User: The target is an acyl-CoA dehydrogenase family protein from Alphaproteobacteria, possibly one domain of it. Its sequence is: MRATPDFDFALTESAQMIREVTARFADEQIAPLAAKADAEDWFPRAELWPAMGELGLHGITVEEEWGGLGLGYLDHVIAVEEVSRASASIGLSYGAHSNLCVNQVRRWGTDDQKRRYLPKLVSGEHLGALAMSETGAG
The binder starts as: MSFKELVRLAEKVLDMLDDDDEDSFTVAIEDPDGTHFFSFPDGDDVYVYEADVDDDGEDVRLRRIQ

Computed backbone of the complex, before any changes:
Amino acid sequence: MRATPDFDFALTESAQMIREVTARFADEQIAPLAAKADAEDWFPRAELWPAMGELGLHGITVEEEWGGLGLGYLDHVIAVEEVSRASASIGLSYGAHSNLCVNQVRRWGTDDQKRRYLPKLVSGEHLGALAMSETGAG
Amino acid sequence: MSFKELVRLAEKVLDMLDDDDEDSFTVAIEDPDGTHFFSFPDGDDVYVYEADVDDDGEDVRLRRIQ
């Protein structure tokens, strides 16, 4: 048995904070809704999206000028994992909103588009999703 | 609008705008003025569309707004 490099698993201060905040929110606010959300195809938007936005979870990697936390992608991946642990369907929706939609607007949008769309995606007032196509065989 | 409904609209808009010969994606954003769709072709341009959807959700008409 060979020990893994344990220092490679040490979380930065921001990653540890994100995990603690997200896990608490997931346990207290997401998990009670998970059975209904997962079984009944119910999307508890009003109950969760503004609250997650208040915690900064929709804009972890978004620059502060657009309302984000300005943190790294590892911080965001950790949040997705903690949300998904409480509910698979809410985790999928969160990843699509924050990673796929918000990140694409952040990376490819003009400053005018980012100014118009990012603040309310980050706050959770607006909902985002993404669809993709691939050419050729997968 | 539910998340699944937004994804379904994004997929339909993607099919309407997409060329089979290129990878592409569509981002859908629910906005008070309507649902807006960003088209991200493999290139420099990002186009924004608004969709009119009929009562049954069967007919979608796109209008470019940016």
């Amino acid at each position: 048995m060979r020990a893994t490099p344990d220092f490679d698993f040490a979380l930065t201060e921001s990653a540890q904070m994100i995990r603690e905040v997200t896990a608490r929110f997931a346990d207290e606010q997401i998990a009670p809704l998970a059975a209904k959300a997962d079984a009944e195809d119910w999307f508890p938007r009003a109950e969760l999206w503004p609250a997650m936005g208040e915690l900064g979870l929709h804009g972890i990697t978004v620059e502060e000028e657009w309302g984000g936390l300005g943190l790294g992608y590892l911080d965001h991946v950790i949040a997705v994992e903690e949300v998904s642990r409480a509910s698979a369907s809410i985790g999928l929706s969160y990843g699509a909103h924050s990673n796929l939609c918000v990140n694409q607007v952040r990376r490819w949008g003009t400053d005018d588009q980012k100014r118009r769309y990012l603040p309310k995606l980050v706050s959770g007032e607006h909902l985002g999703a993404l669809a993709m196509s691939e050419t050729g065989a997968g | 609008m539910s998340f699944k409904e937004l994804v379904r609209l994004a997929e339909k808009v993607l099919d309407m705008l997409d060329d089979d010969d290129e990878d592409s994606f569509t981002v859908a954003i629910e906005d008070p003025d309507g649902t807006h769709f960003f088209s991200f072709p493999d290139g420099d341009d990002v186009y924004v569309y608004e969709a009119d959807v009929d009562d049954d959700g069967e007919d979608v008409r796109l209008r470019r707004i940016q």
Structures and binding outcomes alike are computed here; none of them has been measured. In the first round, D19->T + F38->Q changes a loop position and one in strand 2 of the binder. What's the predicted binding outcome?

Model: A large reduction, by the prediction. In the starting design, the binder's F38 lies against Q113 and Y117 of the target, while D19 has no steady contact with it. With both replacements in place, the model no longer settles on a pose it trusts, so there are no new contacts to read. A likely factor is that polar Q38 is a poor stand-in for an aromatic ring beside Y117, but the pair is only tested together. The starting design remains the best design so far.

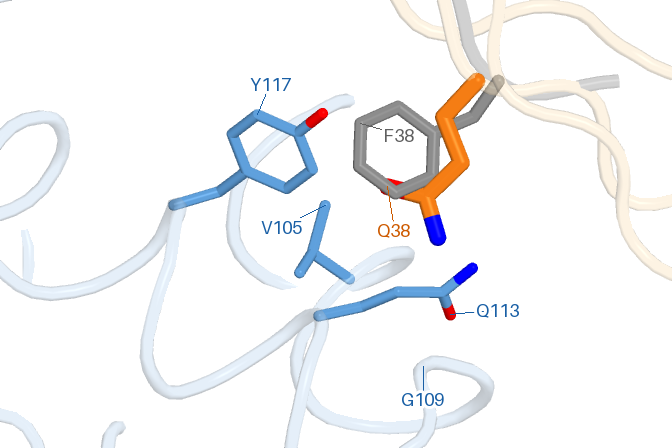
Close-up of F38->Q, with the old side chain in gray, the new one in orange and the target's V105, G109, Q113 and Y117 in blue. These views use one predicted model apiece and draw its polar contacts as dashes; the text counts only contacts that most of the models share.

User: Next is V27->F, in the binder's strand 1. After this replacement, how well is the binder expected to bind?

Model: Probably less well than before. V27 is a compact, greasy side chain resting on the target's C101, Q104 and L130. Phenylalanine is greasy too, but much larger, and with it the model loses its trusted pose. The likely reason is size: the space that suits valine may not admit a bulky ring. The starting design is kept.

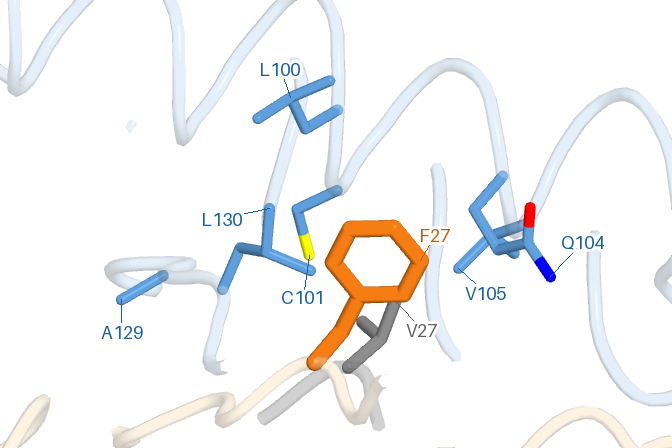
Close-up of V27->F, with the target's L100, C101, Q104, V105, A129 and L130.

User: Now L6->S + D31->M, the first in helix 1 and the second in strand 1 of the binder. Can you tell me, is this variant predicted to be better, worse, or the same as the best design so far?

Model: Worse, and by a wide margin in the prediction. Before the change, L6 covers the target's L127, G128 and A129, and D31 sits against its H126. Afterwards no reliable pose remains. Serine is small and polar, so it probably can't replace leucine's greasy cover. Methionine also removes the acidic charge of D31, and this round can't say how the damage divides between the two. Neither replacement is carried forward.

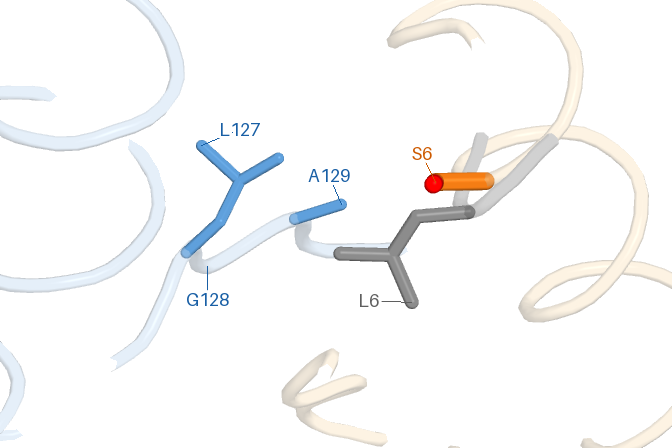
Close-up of L6->S, with the target's L127, G128 and A129.

User: The next round takes D21->N, in the loop that follows helix 1. I'd like to know whether it is predicted to improve or spoil binding to the target.

Model: It seems to do neither, according to the prediction. D21 only grazes the target's T135, and N21 only grazes S133 instead. The two side chains are close in size, so what mainly changes is the loss of a negative charge, at a spot that makes little use of it. Elsewhere, the binder's F40 gives up its contact with the target's Q104, with no visible cost to the ranking. The starting design still stands.

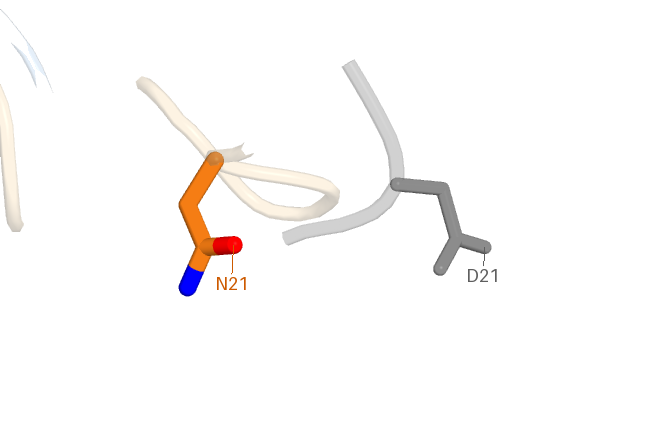
Close-up of D21->N, with the old binder laid onto the new pose; no target residue is close enough to be drawn.

User: T26->V + V46->D comes next, in strands 1 and 3 of the binder. What's the predicted binding outcome?

Model: No meaningful shift is predicted. Position 26 pairs with the target's A131 through the backbones of both chains, and that bond survives the new side chain. At position 46, valine's contact with the target's W108 disappears, and D46 finds no steady partner. An acidic group is a weak match for a greasy partner, yet the pair as a whole comes out level. There are small shifts nearby too: the binder's E30 now lies against L127, while V27 lets go of L130. The starting design is still the one to beat.

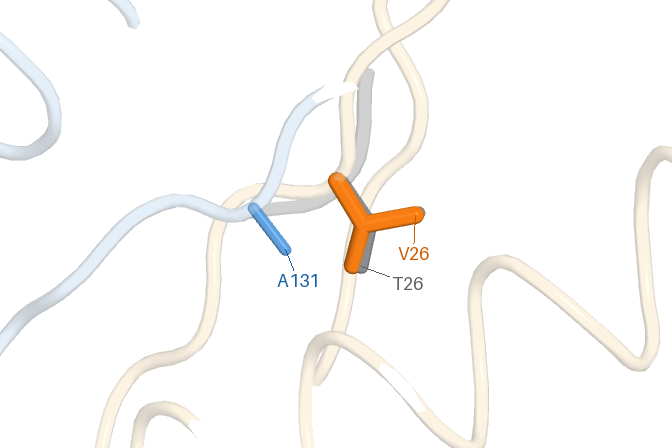
Close-up of T26->V, with the target's A131.

User: H36->R is in strand 2 of the binder. After it, how well is the binder expected to bind?

Model: Probably about as well as before. That is notable, because H36 both hydrogen-bonds to the target's Y117 and lies against it, and R36 has no steady contact at all. Some neighbors rearrange. The binder's I29 moves from C101 to H126, P32 moves from H126 to E125, V27 leaves L130, and the backbone of E30 gains a hydrogen bond to R45. Those gains may offset the loss, though the contacts can't prove it. The replacement is not kept.

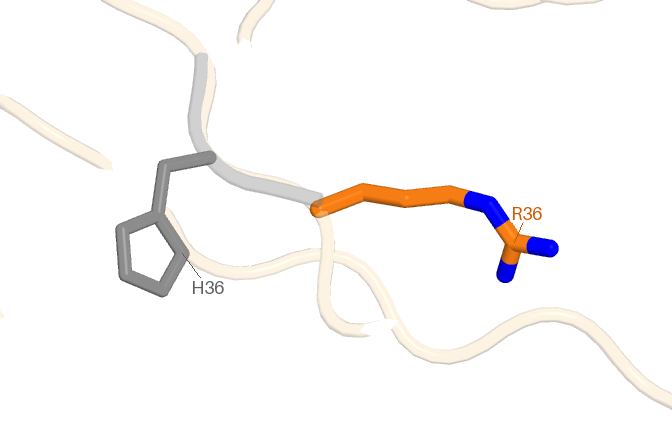
Close-up of H36->R, with the old binder laid onto the new pose; no target residue is close enough to be drawn.

User: Consider L6->I + A28->V, in helix 1 and strand 1 of the binder. Is this variant predicted to be better, worse, or the same as the best design so far?

Model: Worse, by the prediction. L6 again starts out against the target's L127, G128 and A129, and A28 is paired with A129, backbone to backbone. With both replacements, the model has no pose it is sure of. Isoleucine is as greasy as leucine and equal in size, so a loss of greasy character can't be the explanation; the different shape might matter. Valine adds bulk at 28, and nothing here separates the two effects. The starting design stays in place.

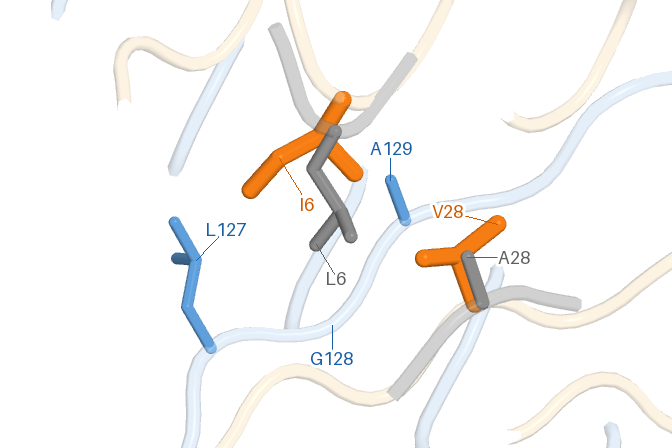
Close-up of L6->I and A28->V, with the target's L127, G128 and A129.

User: D33->Y falls in the loop between strands 1 and 2 of the binder. Is it predicted to improve binding or spoil it?

Model: Neither, as far as the prediction shows. D33 forms a salt bridge with the target's R116. Tyrosine carries no charge to continue it, and Y33 has no steady contact of its own. The binder's V46 also leaves W108, while V48 picks up Q113. Since the ranking hardly moves, the salt bridge at 33 is probably not a main support of the predicted interface. The best design so far is unchanged.

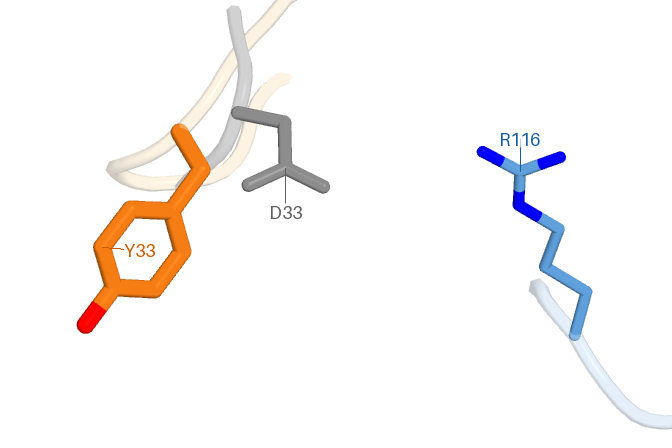
Close-up of D33->Y, with the target's R116.

User: D20->E lengthens an acidic side chain in the loop after helix 1. What's the predicted binding outcome?

Model: No meaningful change is predicted. D20 has no steady contact with the target, and E20 just brushes T135 and G138. The charge is the same and the reach slightly longer, which seems to bring little here. Away from the edit, the binder's V48 gains Q113 and D33 loses its salt bridge with R116. That is another case of that bridge vanishing without a clear penalty. The starting design carries on.

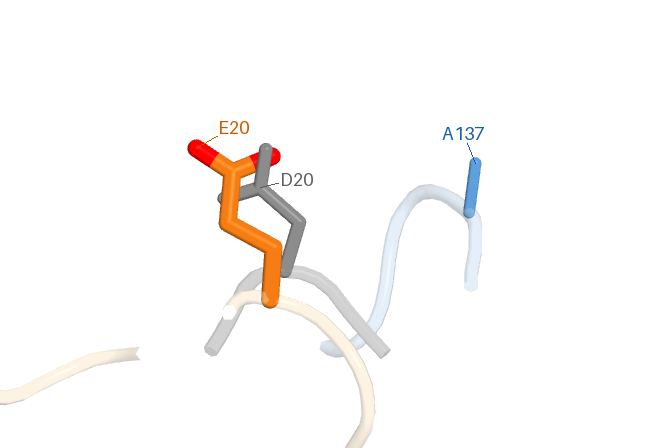
Close-up of D20->E, with the target's A137.

User: Q66->T is at the very end of the binder. After this replacement, how well is it expected to bind?

Model: Probably less well than before. Q66 hydrogen-bonds to the target's Q113. Threonine is also polar but shorter, so it may fail to reach the same partner. That remains a guess, because the model gives no dependable pose for the variant. The starting design is retained.

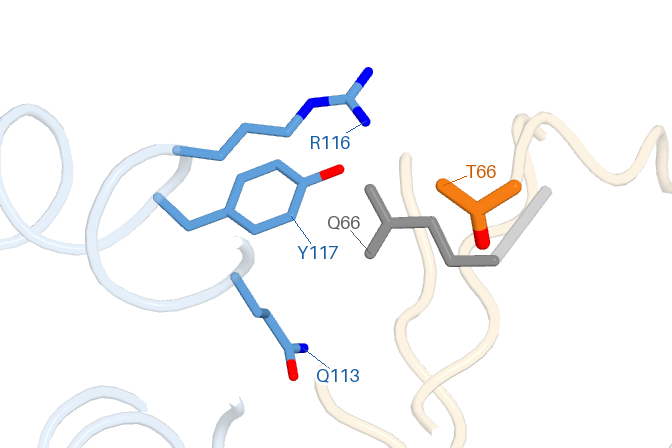
Close-up of Q66->T, with the target's Q113, R116 and Y117.

User: S39->I + V60->I puts isoleucine into strands 2 and 4 of the binder. Is this variant predicted to be better, worse, or the same as the best design so far?

Model: Better, by the prediction, so both replacements are carried forward. S39 has no steady contact with the target, whereas I39 lies against V105 and Y117. A greasy side chain plausibly suits those partners better than a small polar one. Position 60 touches nothing steadily before or after, and the two are not tested apart, so I39 can't be given all the credit. Around them, the binder's F25 gains W108, I29 trades C101 for H126, and the backbone of E30 gains a hydrogen bond to R45. V27 gives up L130, and P32 gives up H126.

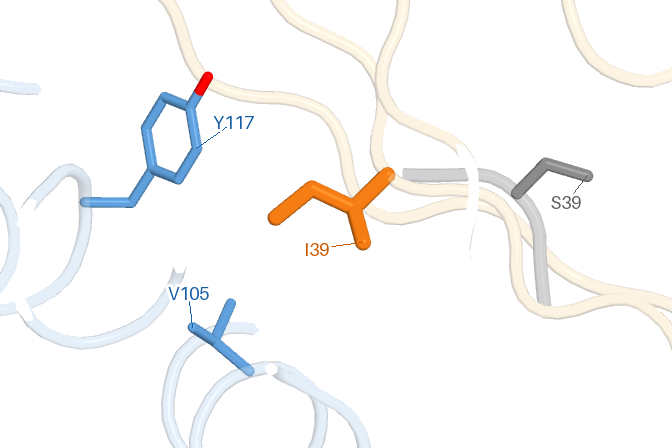
Close-up of S39->I, with the old binder laid onto the new pose and the target's V105 and Y117.

User: Working from that new best design, S24->A trims a side chain in strand 1. Is it predicted to improve or spoil binding to the target?

Model: It seems to do neither, by the prediction. S24 is held to the target's S133 by a bond between the two backbones, and A24 keeps it. Losing the side chain's hydroxyl leaves that link intact, which fits the level result. The design with I39 and I60 remains the best so far.

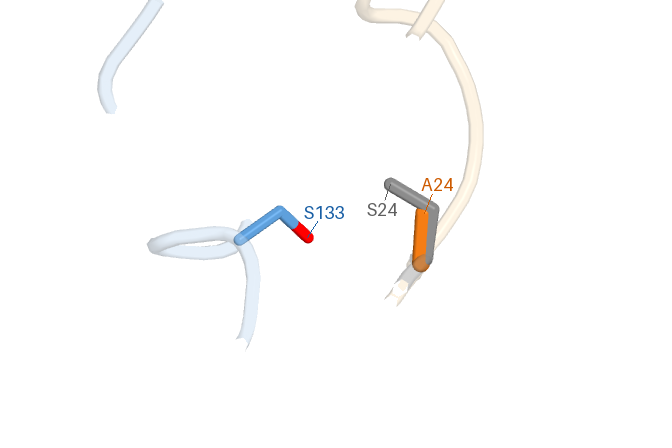
Close-up of S24->A, with the target's S133.

User: F25->L is the neighboring position in strand 1. What's the predicted binding outcome?

Model: No meaningful shift is expected. F25 spreads over the target's Q104, W108, L130 and M132. The smaller L25 keeps W108 and M132 but loses the other two. It is still greasy, and that may be enough to hold the patch, even without an aromatic ring. The replacement is not adopted.

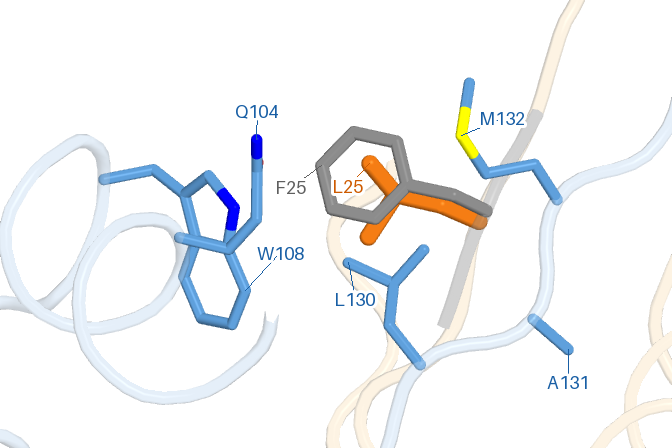
Close-up of F25->L, with the target's Q104, W108, L130, A131 and M132.

User: M1->Y + V7->A affects the binder's first residue and a position in helix 1. After these replacements, how well is the binder expected to bind?

Model: Probably less well than before. M1 lightly meets the target's R45 and L127, and Y1 keeps those and adds a light touch on F43. V7 brushes A129, L130 and A131, but A7 reaches only A129. The binder's S2 gains F43, while F25 loses L130. Alanine's smaller greasy surface could contribute to the decline, but the two replacements are not separated. The best design so far is unchanged.

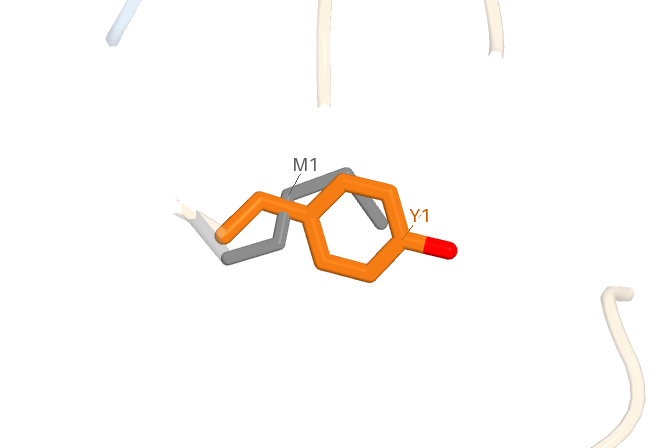
Close-up of M1->Y; no target residue is close enough to be drawn.

User: D31->Y returns to the end of strand 1, this time with nothing else altered. Is it predicted to be better, worse, or the same as the best design so far?

Model: Much worse, in the prediction. D31 rests against the target's H126, and with tyrosine there the model can't hold a trusted pose. The aspartate is small and negatively charged; tyrosine is large and neutral. Either difference could be responsible. The earlier D31->M also removes the charge and also ranks far lower, although L6->S accompanies it. D31 stays.

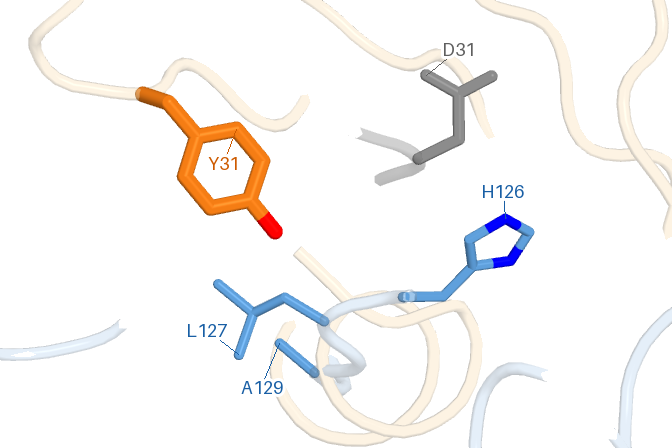
Close-up of D31->Y, with the variant laid onto the earlier design's pose and the target's H126, L127 and A129.

User: S2->F + F25->M pairs the binder's second residue with position 25 again. Is this predicted to improve binding or spoil it?

Model: Neither, it seems from the prediction. F2 only skims the target's F43, and the light touch S2 has on L127 is gone. M25 keeps W108, L130 and M132 and loses Q104. Like leucine, methionine is greasy, which fits the idea that position 25 accepts more than one such side chain. The binder's V27 also gains W108, and Q66 gains a hydrogen bond to Y117. Neither replacement is carried forward.

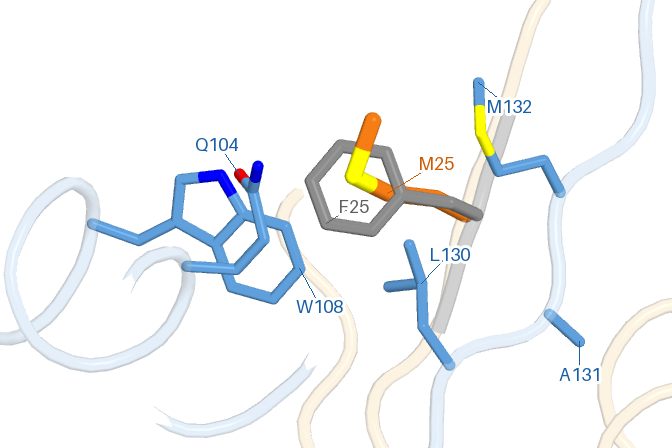
Close-up of F25->M, with the target's Q104, W108, L130, A131 and M132.

User: A28->V now appears alone, in strand 1 of the design that carries I39 and I60. What's the predicted binding outcome?

Model: An improvement is predicted, and V28 is carried forward. The backbone pairing with the target's A129 is kept, and the valine side chain now lies against A129 as well. Its extra greasy surface is the probable benefit. The binder's L6 loses its contact with G128, evidently at no net cost. In the earlier, weaker-ranked pair, this same replacement came with L6->I. The new result points suspicion toward I6, though the surrounding design has also changed.

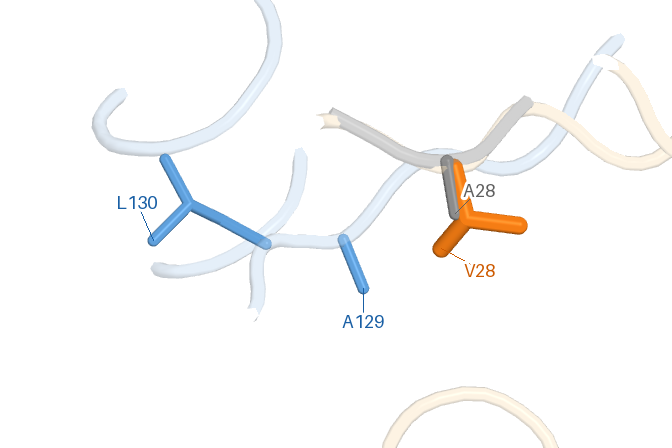
Close-up of A28->V, with the target's A129 and L130.

User: S24->A comes up again, now on the design with V28. After it, how well is the binder expected to bind?

Model: Probably less well than before, unlike the level result on the previous best. The backbone pairing with the target's S133 is still present, and A24's backbone even adds a further hydrogen bond to S133. The contacts therefore don't explain the drop. S24 is kept.

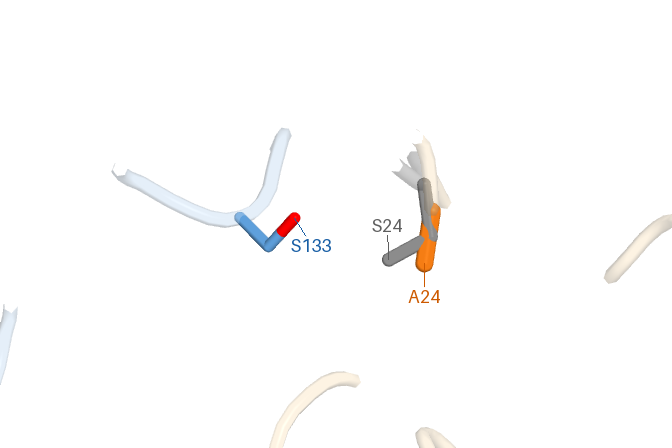
Close-up of S24->A, with the target's S133.

User: Which design is the overall best, then?

Model: The one carrying S39->I, V60->I and A28->V. It is predicted to bind far better than the starting design, and the model is confident of its interface. Its sequence is: MSFKELVRLAEKVLDMLDDDDEDSFTVVIEDPDGTHFFIFPDGDDVYVYEADVDDDGEDIRLRRIQ

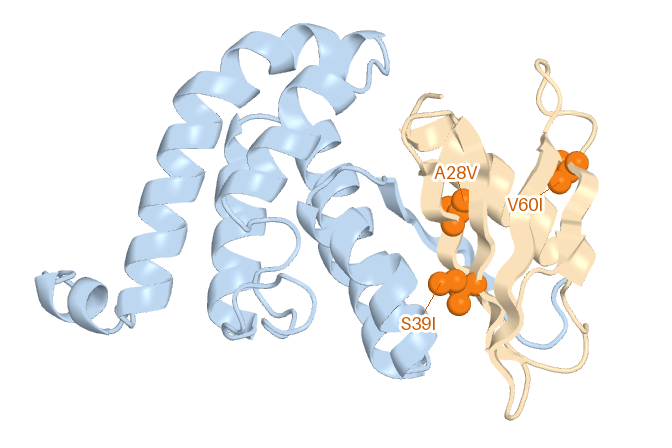
The whole final complex, with the target in pale blue, the binder in pale orange and the side chains that differ from the start as orange spheres.

User: What does this target want from a binder?

Model: Above all, the predictions favor a strand that pairs with the target's own exposed edge. In the final design, the backbones of S24, T26, V28 and E30 bond with S133, A131, A129 and L127. Between those anchors, side chains should fit closely. Valine is favored at 28, while phenylalanine at 27 looks too big. Position 25 wants something greasy, and phenylalanine, leucine and methionine rank alike there, the last tested only beside S2->F.

At the end of that strand, charge seems to count. E30 forms a salt bridge with the target's R45 and is never varied. D31 is best left alone: tyrosine ranks far worse by itself, and methionine does so in a pair.

Helix 1 supplies a greasy face, with F3, L6, E11 and L14 lying along the target's F43 and the stretch from L127 to S133. Both replacements of L6 rank lower, but always with a partner, so keeping leucine is a cautious choice. The same goes for V7.

Across the sheet, isoleucine at 39 is favored against V105 and Y117, with the caveat that it arrives with I60. Replacing F38 with a polar residue is a risk, though that test includes D19->T. Shortening Q66 also ranks worse.

Other places look forgiving. Changes at D20, D21, D33 and H36 leave the ranking level, even where a salt bridge or hydrogen bond is lost, and so does V46->D alongside T26->V. S24->A depends on the design around it, so serine is the safer choice. What the predictions advise against is bulk at 27, loss of the acid at 31, and trading greasy contacts for small or polar side chains in the helix.